Biochemist: The target is the CooT family nickel-binding protein from a Nitrososphaerales archaeon: MCEFKVFSRRGEKEQEVAEDIVYAKASDKYVILRDILGLAIKIPGAVIDEVDVGSEILKLSASPIILKLNKFLKTCDRCKADRVYSDELEALWNEVKASGDEAVRELWKKYGRRKG

The starting nanobody, numbered sequentially along its chain, is: QVQLVESGGGLVQAGASLRLSCAASGSISPDNILIMGWYRQAPGKQRELVAAIQTGVDEINYADSVKGRFTISRDRAKNMVYLQMNSLKPEDTAVYYCNFKWNEDFFVQESWGQGTQVTVSS

Modelled complex:
């Protein structure tokens, strides 16, 4: 029986988050995993990076900015396909910008001191 | 640091009822909880799922052997999960463990209680 172990990576850290997984569904906000007993776990801010059937491993990446960017890009694609402007595009882009701005500010606070 | 403490176990006659409670210490945001569940382990057997609330997808799962007799529920405000066990059978004799899984900073965290003994005499 093909039952996957699932690992989630955030930056340089990786964790096994589920085992015996027989179902995975990616959405714009989460990945839903179900095991052989039917138990489901929803992992927010995750995307599927790799499915390796031979080793029975599923790899996810998770971060807040990935979630926001994927939703923005998916909405862009929908607008192009439907040839209709979506009112939510500016708000979605602003969420991406805010997440990036926060990351820059945190790095500046931590490492931004220098002479000169 | 989340500790789970079970209570409500004991010795009862077949056909009786018991209600198990599990209290979580520490701070878990209810919005981050993924699963709250009960497992049991009889002597010489592997730990098995009894019932679980999958809060992220609003689903409840029961082992086939307890369907119709056991009911899992939660108190969101108190970070508690309960197992109402009706029509108990000798086969239900086991140590019952509660288990929480929650999302913290994009990693899944897990905690188990120390267990509470349930013994059902014939």
């Amino acid at each position: 029986m093909c039952e996957f172990k699932v690992f989630s990576r955030r930056g340089e850290k990786e964790q096994e988050v589920a085992e015996d997984i027989v179902y995975a569904k990616a959405s714009d906000k989460y990945v839903i995993l179900r095991d052989i007993l039917g138990l489901a776990i929803k992992i927010p801010g995750a995307v599927i990076d790799e499915v390796d059937v031979g080793s029975e491993i599923l790899k996810l990446s998770a971060s807040p900015i990935i979630l926001k960017l994927n939703k923005f890009l998916k909405t862009c694609d929908r607008c192009k396909a439907d040839r209709v402007y979506s009112d939510e595009l500016e708000a979605l882009w602003n969420e991406v910008k805010a997440s990036g701005d926060e990351a820059v500010r945190e790095l500046w606070k931590k490492y931004g001191r220098r002479k000169g | 640091q989340v500790q789970l403490v079970e209570s409500g176990g004991g010795l009862v006659q077949a056909g009786a009822s018991l209600r198990l409670s599990c209290a979580a210490s520490g701070s878990i945001s209810p919005d981050n909880i993924l699963i709250m569940g009960w497992y049991r382990q009889a002597p010489g057997k592997q730990r098995e799922l009894v019932a679980a609330i999958q809060t992220g997808v609003d689903e409840i799962n029961y082992a086939d052997s307890v369907k119709g007799r056991f009911t899992i529920s939660r108190d969101r405000a108190k970070n508690m999960v309960y197992l109402q066990m009706n029509s108990l059978k000798p086969e239900d004799t086991a140590v019952y463990y509660c288990n929480f899984k929650w999302n913290e900073d994009f990693f899944v965290q897990e905690s188990w209680g120390q267990g509470t003994q349930v013994t059902v005499s014939s």

Structural biologist: All the structures and binding effects we discuss are computed predictions, not measurements.

Biochemist: What verdict would you give the nanobody replacements N61H and F107Y?

Structural biologist: Unfavourable; predicted binding goes down. In CDR2, Asn61 hydrogen-bonds to the backbone of target Leu37 and touches Leu39, while Phe107 in CDR3 lies against target Arg10, Lys13 and Gln15. The mutant has no reliable pose, so its contacts cannot explain the decline. The starting design remains our template.

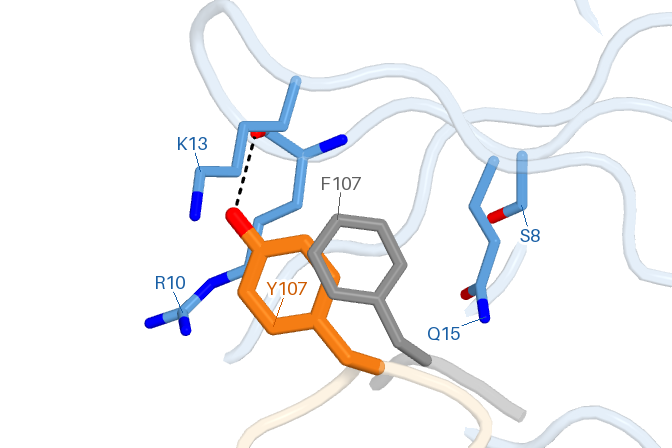
F107Y beside target Ser8, Arg10, Lys13 and Gln15, with the old side chain gray, the new one orange and target residues blue. Only one of the repeated predictions is pictured each time, with dashes for its possible hydrogen bonds; the description keeps to bonds found in a majority of the models.

Biochemist: Should I expect L34Q with G56N to boost binding?

Structural biologist: Yes, a boost is predicted. In CDR1, Gln34 keeps leucine's contact with target Ile41 and adds packing and a hydrogen bond to Lys42's backbone. In CDR2, Asn56 keeps glycine's backbone bond to target Lys42, packs against it and bonds to Ala40's backbone. Amides plausibly suit this strand's exposed backbone, though neither replacement can be credited alone. This mutant becomes the template.

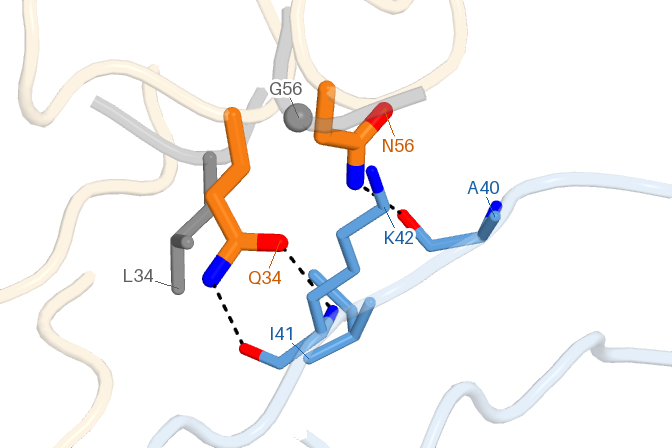
L34Q and G56N with target Ala40, Ile41 and Lys42.

Biochemist: Do I35L and D105L cost us anything?

Structural biologist: Yes, binding is lost in the model. CDR1 residue 35 shifts from target Ile41 to Leu39. In CDR3, Asp105 gives up a salt bridge with target Arg10, and the uncharged leucine only grazes Pro44. Either change could be responsible, and we keep neither.

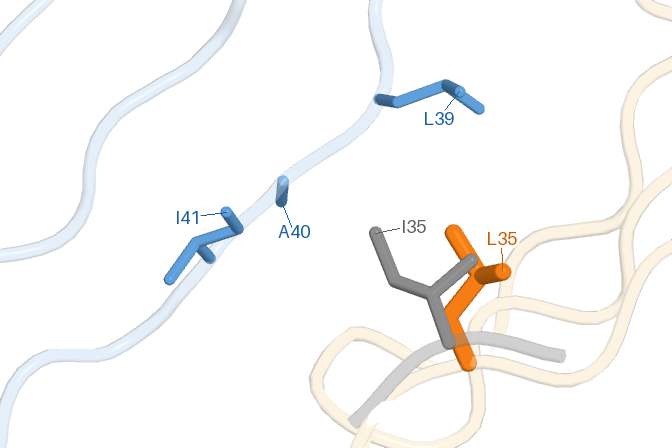
I35L near target Leu39, Ala40 and Ile41.

Biochemist: Should P30S and D58G go into affinity maturation?

Structural biologist: They are optional; predicted binding is about the same. These CDR1 and CDR2 positions have no lasting target contact before or after, which fits the outcome. The template stays.

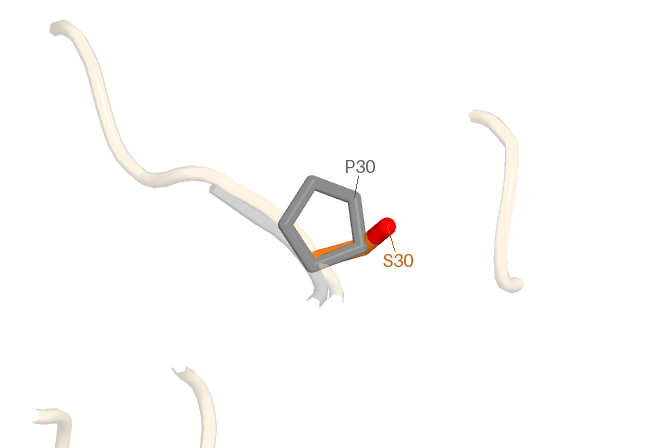
P30S, with no target residue near enough to draw.

Biochemist: How do you judge Q54F with F107L?

Structural biologist: Very unfavourable; computed binding falls sharply. Gln54 in CDR2 bonds to the backbone of target Gly38 and Ala40 and rests on Leu39. Phenylalanine's side chain cannot make such bonds, and Leu107 lacks the ring that lies along target Arg10, Lys13 and Gln15. Without a trustworthy pose, those explanations remain guesses.

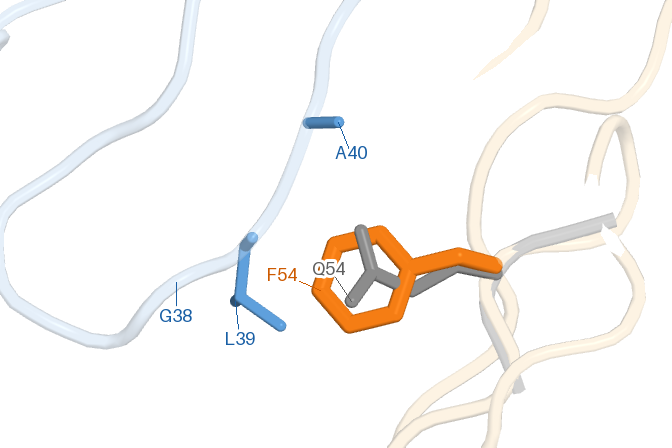
Q54F laid onto the earlier design's pose, with target Gly38, Leu39 and Ala40.

Biochemist: Would Q54I with N56R improve binding?

Structural biologist: No, expect a steep decline, again with no dependable pose. Isoleucine removes the hydrogen-bonding group at 54, and arginine puts a long, positive side chain where Asn56 meets target Lys42. Both are plausible liabilities, and the template stands.

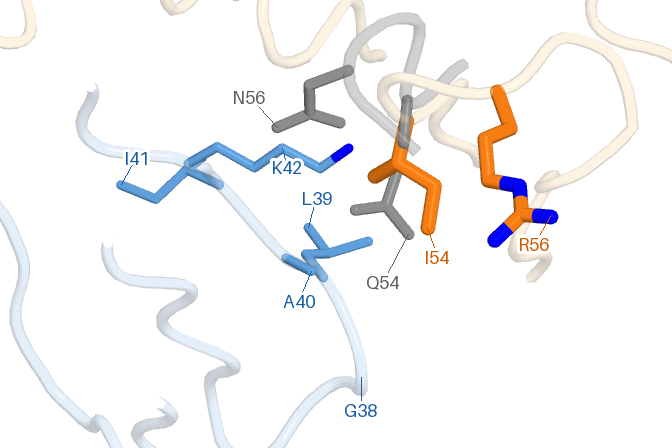
Q54I and N56R along target Gly38 to Lys42.

Biochemist: Is there a price for D58G with N103F?

Structural biologist: No, the mutant is predicted to gain binding. In CDR3, Asn103 only brushes target Lys42 and Pro44, whereas Phe103 settles against the hydrophobic Ile43 and Pro44. Gly58 still makes no steady contact, and its earlier pairing was neutral, so I infer that the ring is the likelier contributor. Both enter the template.

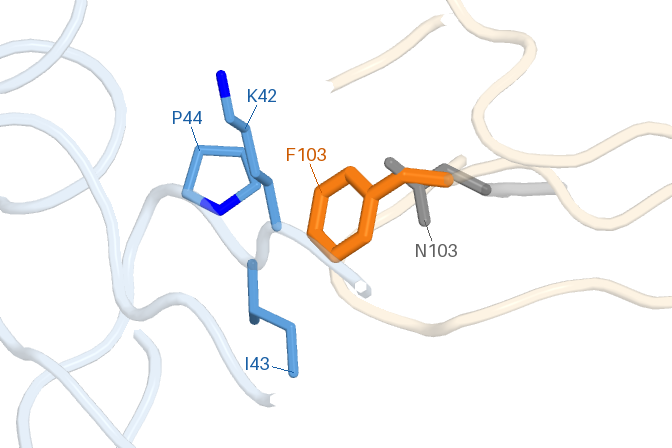
N103F beside target Lys42, Ile43 and Pro44.

Biochemist: Should we carry Q54S with F103N forward?

Structural biologist: No; they seem to undermine predicted binding. Ser54 keeps the bond to target Ala40's backbone and packs there, but loses Gly38 and Leu39, the latter now touching binder Ala52. Asn103 surrenders the ring's packing on target Ile43 and Pro44. This pairing cannot tell us whether serine itself is harmful.

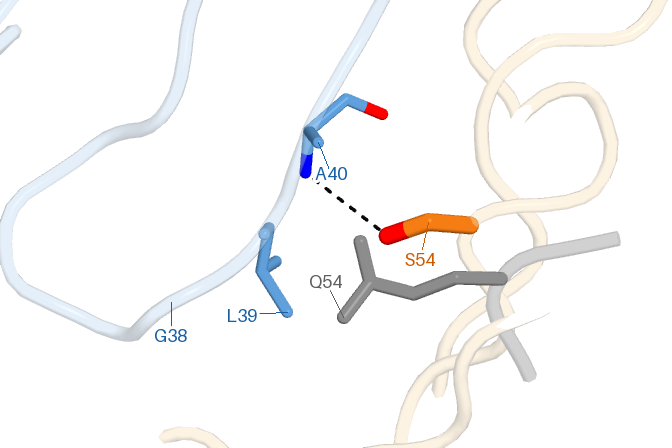
Q54S with target Gly38, Leu39 and Ala40.

Biochemist: What is your verdict on N61T with F107Y?

Structural biologist: Strongly unfavourable; modelled binding drops a long way. Residue 61 only skims the target around Leu37 and Leu39, before and after. Tyr107 keeps target Gln15 but loses Lys13. The added hydroxyl may fit poorly, though both tyrosine mutants also alter position 61.

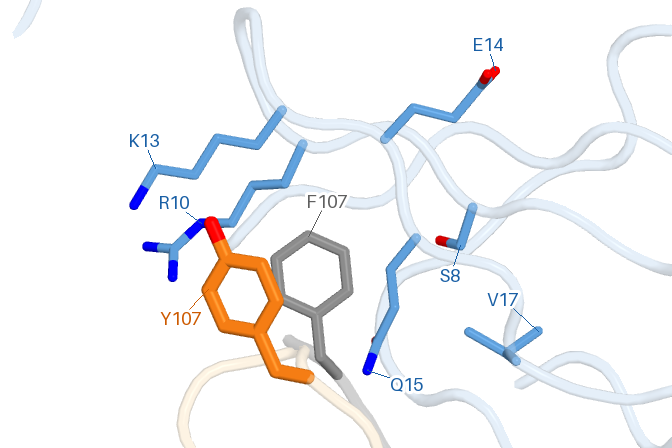
F107Y among target Ser8, Arg10, Lys13, Glu14, Gln15 and Val17.

Biochemist: Should I expect a gain from F103S and F106Y?

Structural biologist: No, expect weaker binding. Ser103 leaves target Ile43 and Pro44 and scarcely reaches Lys42. Nearby in CDR3, Tyr106 retains target Arg10 and Pro64 but trades Ser63 and Leu67 for Pro44 and Ala62. Reduced hydrophobic packing could explain the decline.

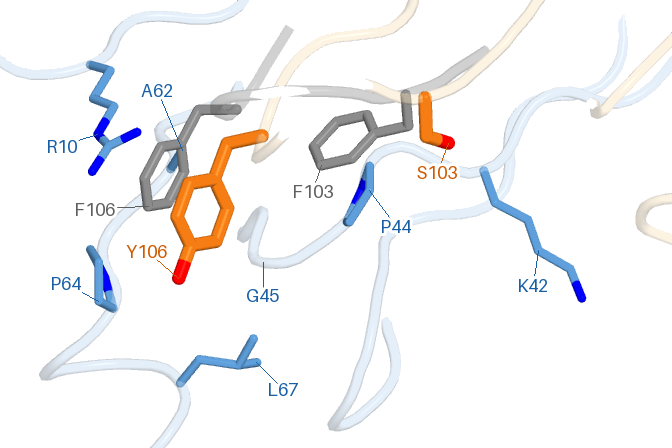
F106Y and F103S near target Arg10, Lys42, Pro44, Pro64 and Leu67.

Biochemist: Do K101S and F106L cost us binding?

Structural biologist: Yes, the predicted loss is large. Lys101 in CDR3 leans on target Ile41, which the short serine no longer holds, and binder Ile35 loses that contact too. Leu106 touches the same target residues as phenylalanine: Arg10, Ser63, Pro64 and Leu67. It may fill the space less well, but the contacts do not show that.

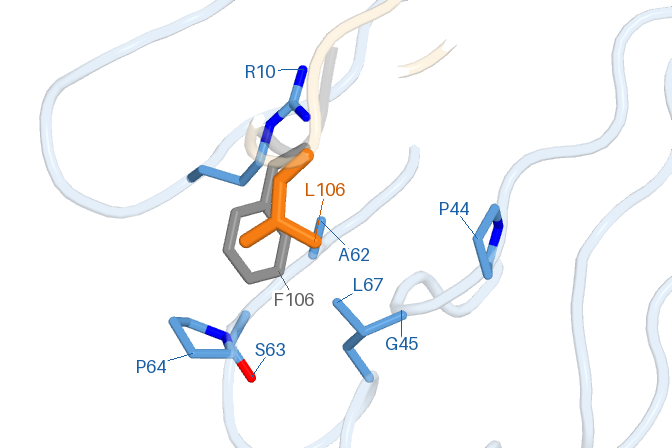
F106L among target Arg10, Pro44, Ser63, Pro64 and Leu67.

Biochemist: Do Q34N and N56R belong in the maturation round?

Structural biologist: No; they appear to undermine computed binding badly. Asn34 still bonds to target Lys42's backbone, while its packing moves to Ile41. Arg56 keeps its Lys42 contacts but loses the bond to target Ala40. Repulsion between arginine and lysine would fit both Arg56 mutants, although neither isolates it.

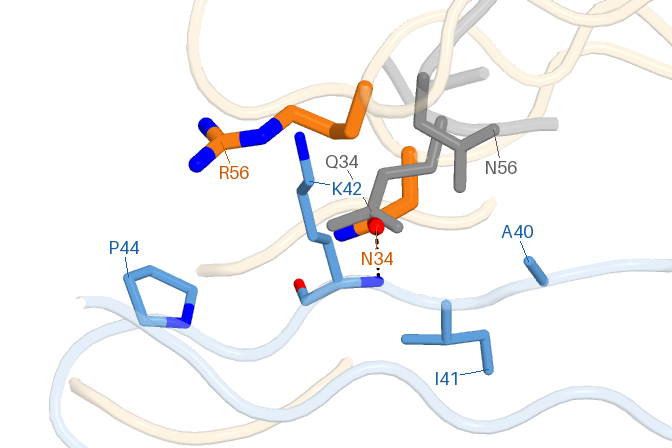
N56R and Q34N with target Ala40, Ile41, Lys42 and Pro44.

Biochemist: How would you rate N56G with V57I?

Structural biologist: Unfavourable; predicted binding decreases. Gly56 retains the backbone bond to target Lys42 but loses the packing there and the bond to Ala40. Next door in CDR2, Ile57 adds target Lys42 to valine's Ala40 contact, apparently without compensating.

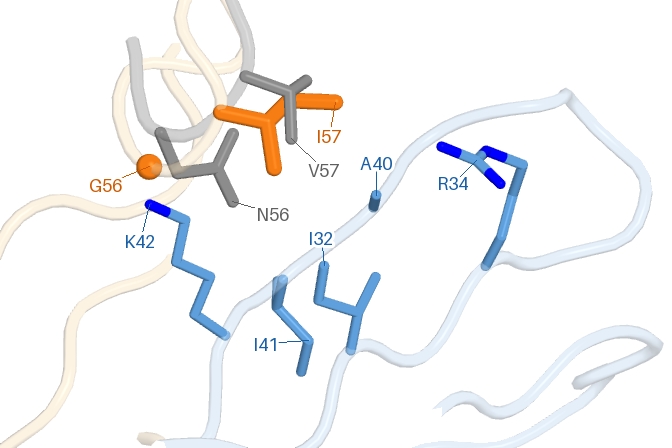
V57I and N56G near target Arg34, Ala40, Ile41 and Lys42.

Biochemist: Might N56G with F103N boost binding?

Structural biologist: No, a decline is expected. Gly56 again keeps only its backbone bond. Asn103 gains a hydrogen bond to target Lys42's backbone but abandons Ile43 and Pro44. Both replacements undo parts of earlier gains, so the template is unchanged.

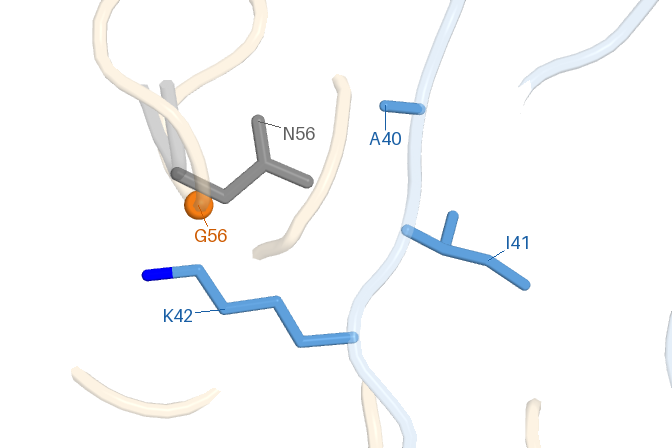
N56G beside target Ala40, Ile41 and Lys42.

Biochemist: Do we lose anything with N32D and Q54S?

Structural biologist: No, modelled binding improves. CDR1 residue 32 has no steady target contact either way. Ser54 again gives up target Gly38 and Leu39 while bonding to and packing against Ala40, and binder Ile35 and Ala52 now reach Leu39. The smaller side chain may let these neighbours close in, though Asp32 could contribute indirectly. Serine's earlier setback may therefore reflect the loss of Phe103. This is the new template.

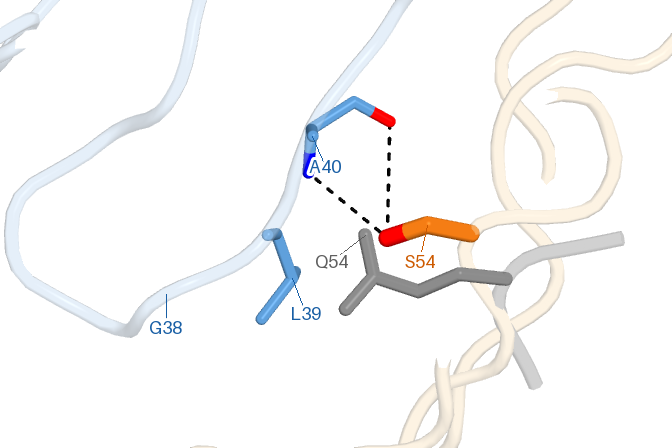
Q54S alongside target Gly38, Leu39 and Ala40.

Biochemist: Should E59P and F103W go forward?

Structural biologist: No; they seem to weaken predicted binding severely. Glu59 in CDR2 forms a salt bridge with target Arg34, whereas proline merely grazes Gly38 and may distort the backbone. Trp103 keeps target Pro44 and adds Ile43, so I suspect the proline more, without being able to clear the tryptophan.

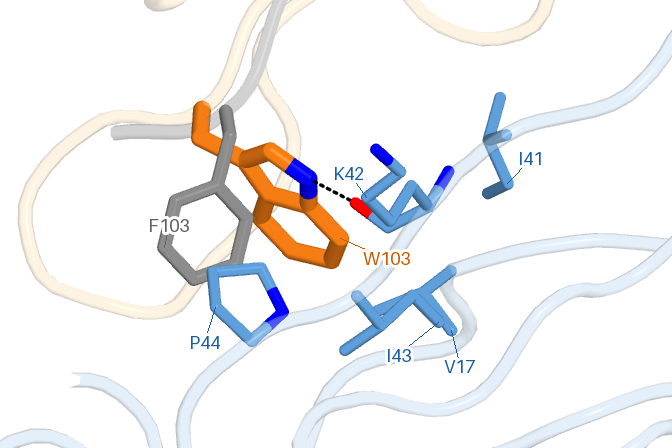
F103W near target Val17, Ile41, Lys42, Ile43 and Pro44.

Biochemist: What verdict would you give V57I with F107H?

Structural biologist: Very unfavourable; computed binding falls far. Ile57 keeps target Ala40 but loses Lys42. His107 touches and hydrogen-bonds to target Gln15, yet loses phenylalanine's contacts with Ser8 and Lys13. Broad packing may matter more here than a polar bond, though V57I also appears in another weaker mutant.

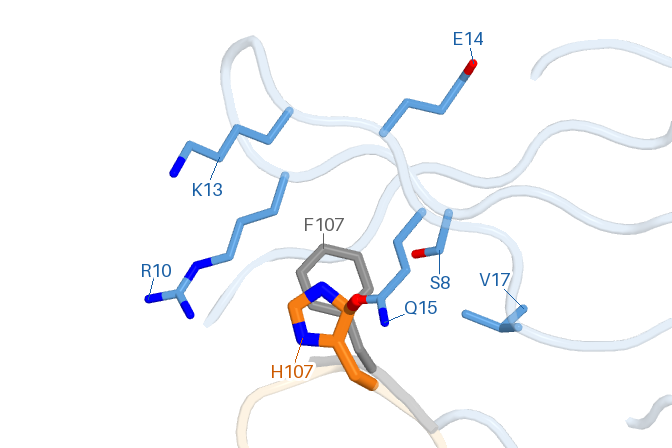
F107H among target Ser8, Arg10, Lys13, Glu14, Gln15 and Val17.

Biochemist: Which design is best overall?

Structural biologist: The template carrying N32D, L34Q, Q54S, G56N, D58G and N103F. It is predicted to bind far better than the start, with a confidently modelled interface.

Its sequence is: QVQLVESGGGLVQAGASLRLSCAASGSISPDDIQIMGWYRQAPGKQRELVAAISTNVGEINYADSVKGRFTISRDRAKNMVYLQMNSLKPEDTAVYYCNFKWFEDFFVQESWGQGTQVTVSS

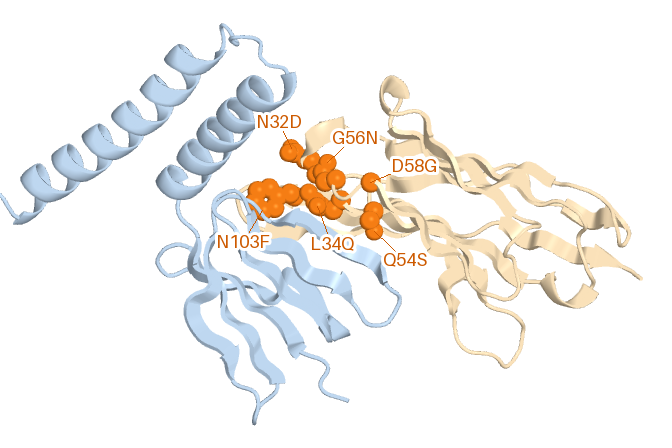
The final complex, with the target pale blue, the binder pale orange and side chains differing from the start as orange spheres.

Biochemist: What does this target want from a binder?

Structural biologist: Along the target's Gly38 to Lys42 strand, the predictions favour polar groups for the backbone and nonpolar ones for the side chains. Binder Gln34, Ser54 and Asn56 supply hydrogen bonds, while Ile35, Ala52, Val57 and framework Leu49 provide packing. Binder Glu59 supplies a negative charge for target Arg34.

In CDR3 they favour phenylalanines: at 103 against target Pro44, at 106 against Arg10 and the Ala62 to Leu67 region, and at 107 against Ser8, Lys13 and Gln15. Binder Val108 covers target Val17.

They disfavour mutants with bulky hydrophobic residues at 54, arginine or glycine at 56, isoleucine at 57, proline at 59, or substitutes for those phenylalanines. Since every replacement comes paired with another, each individual preference remains an inference.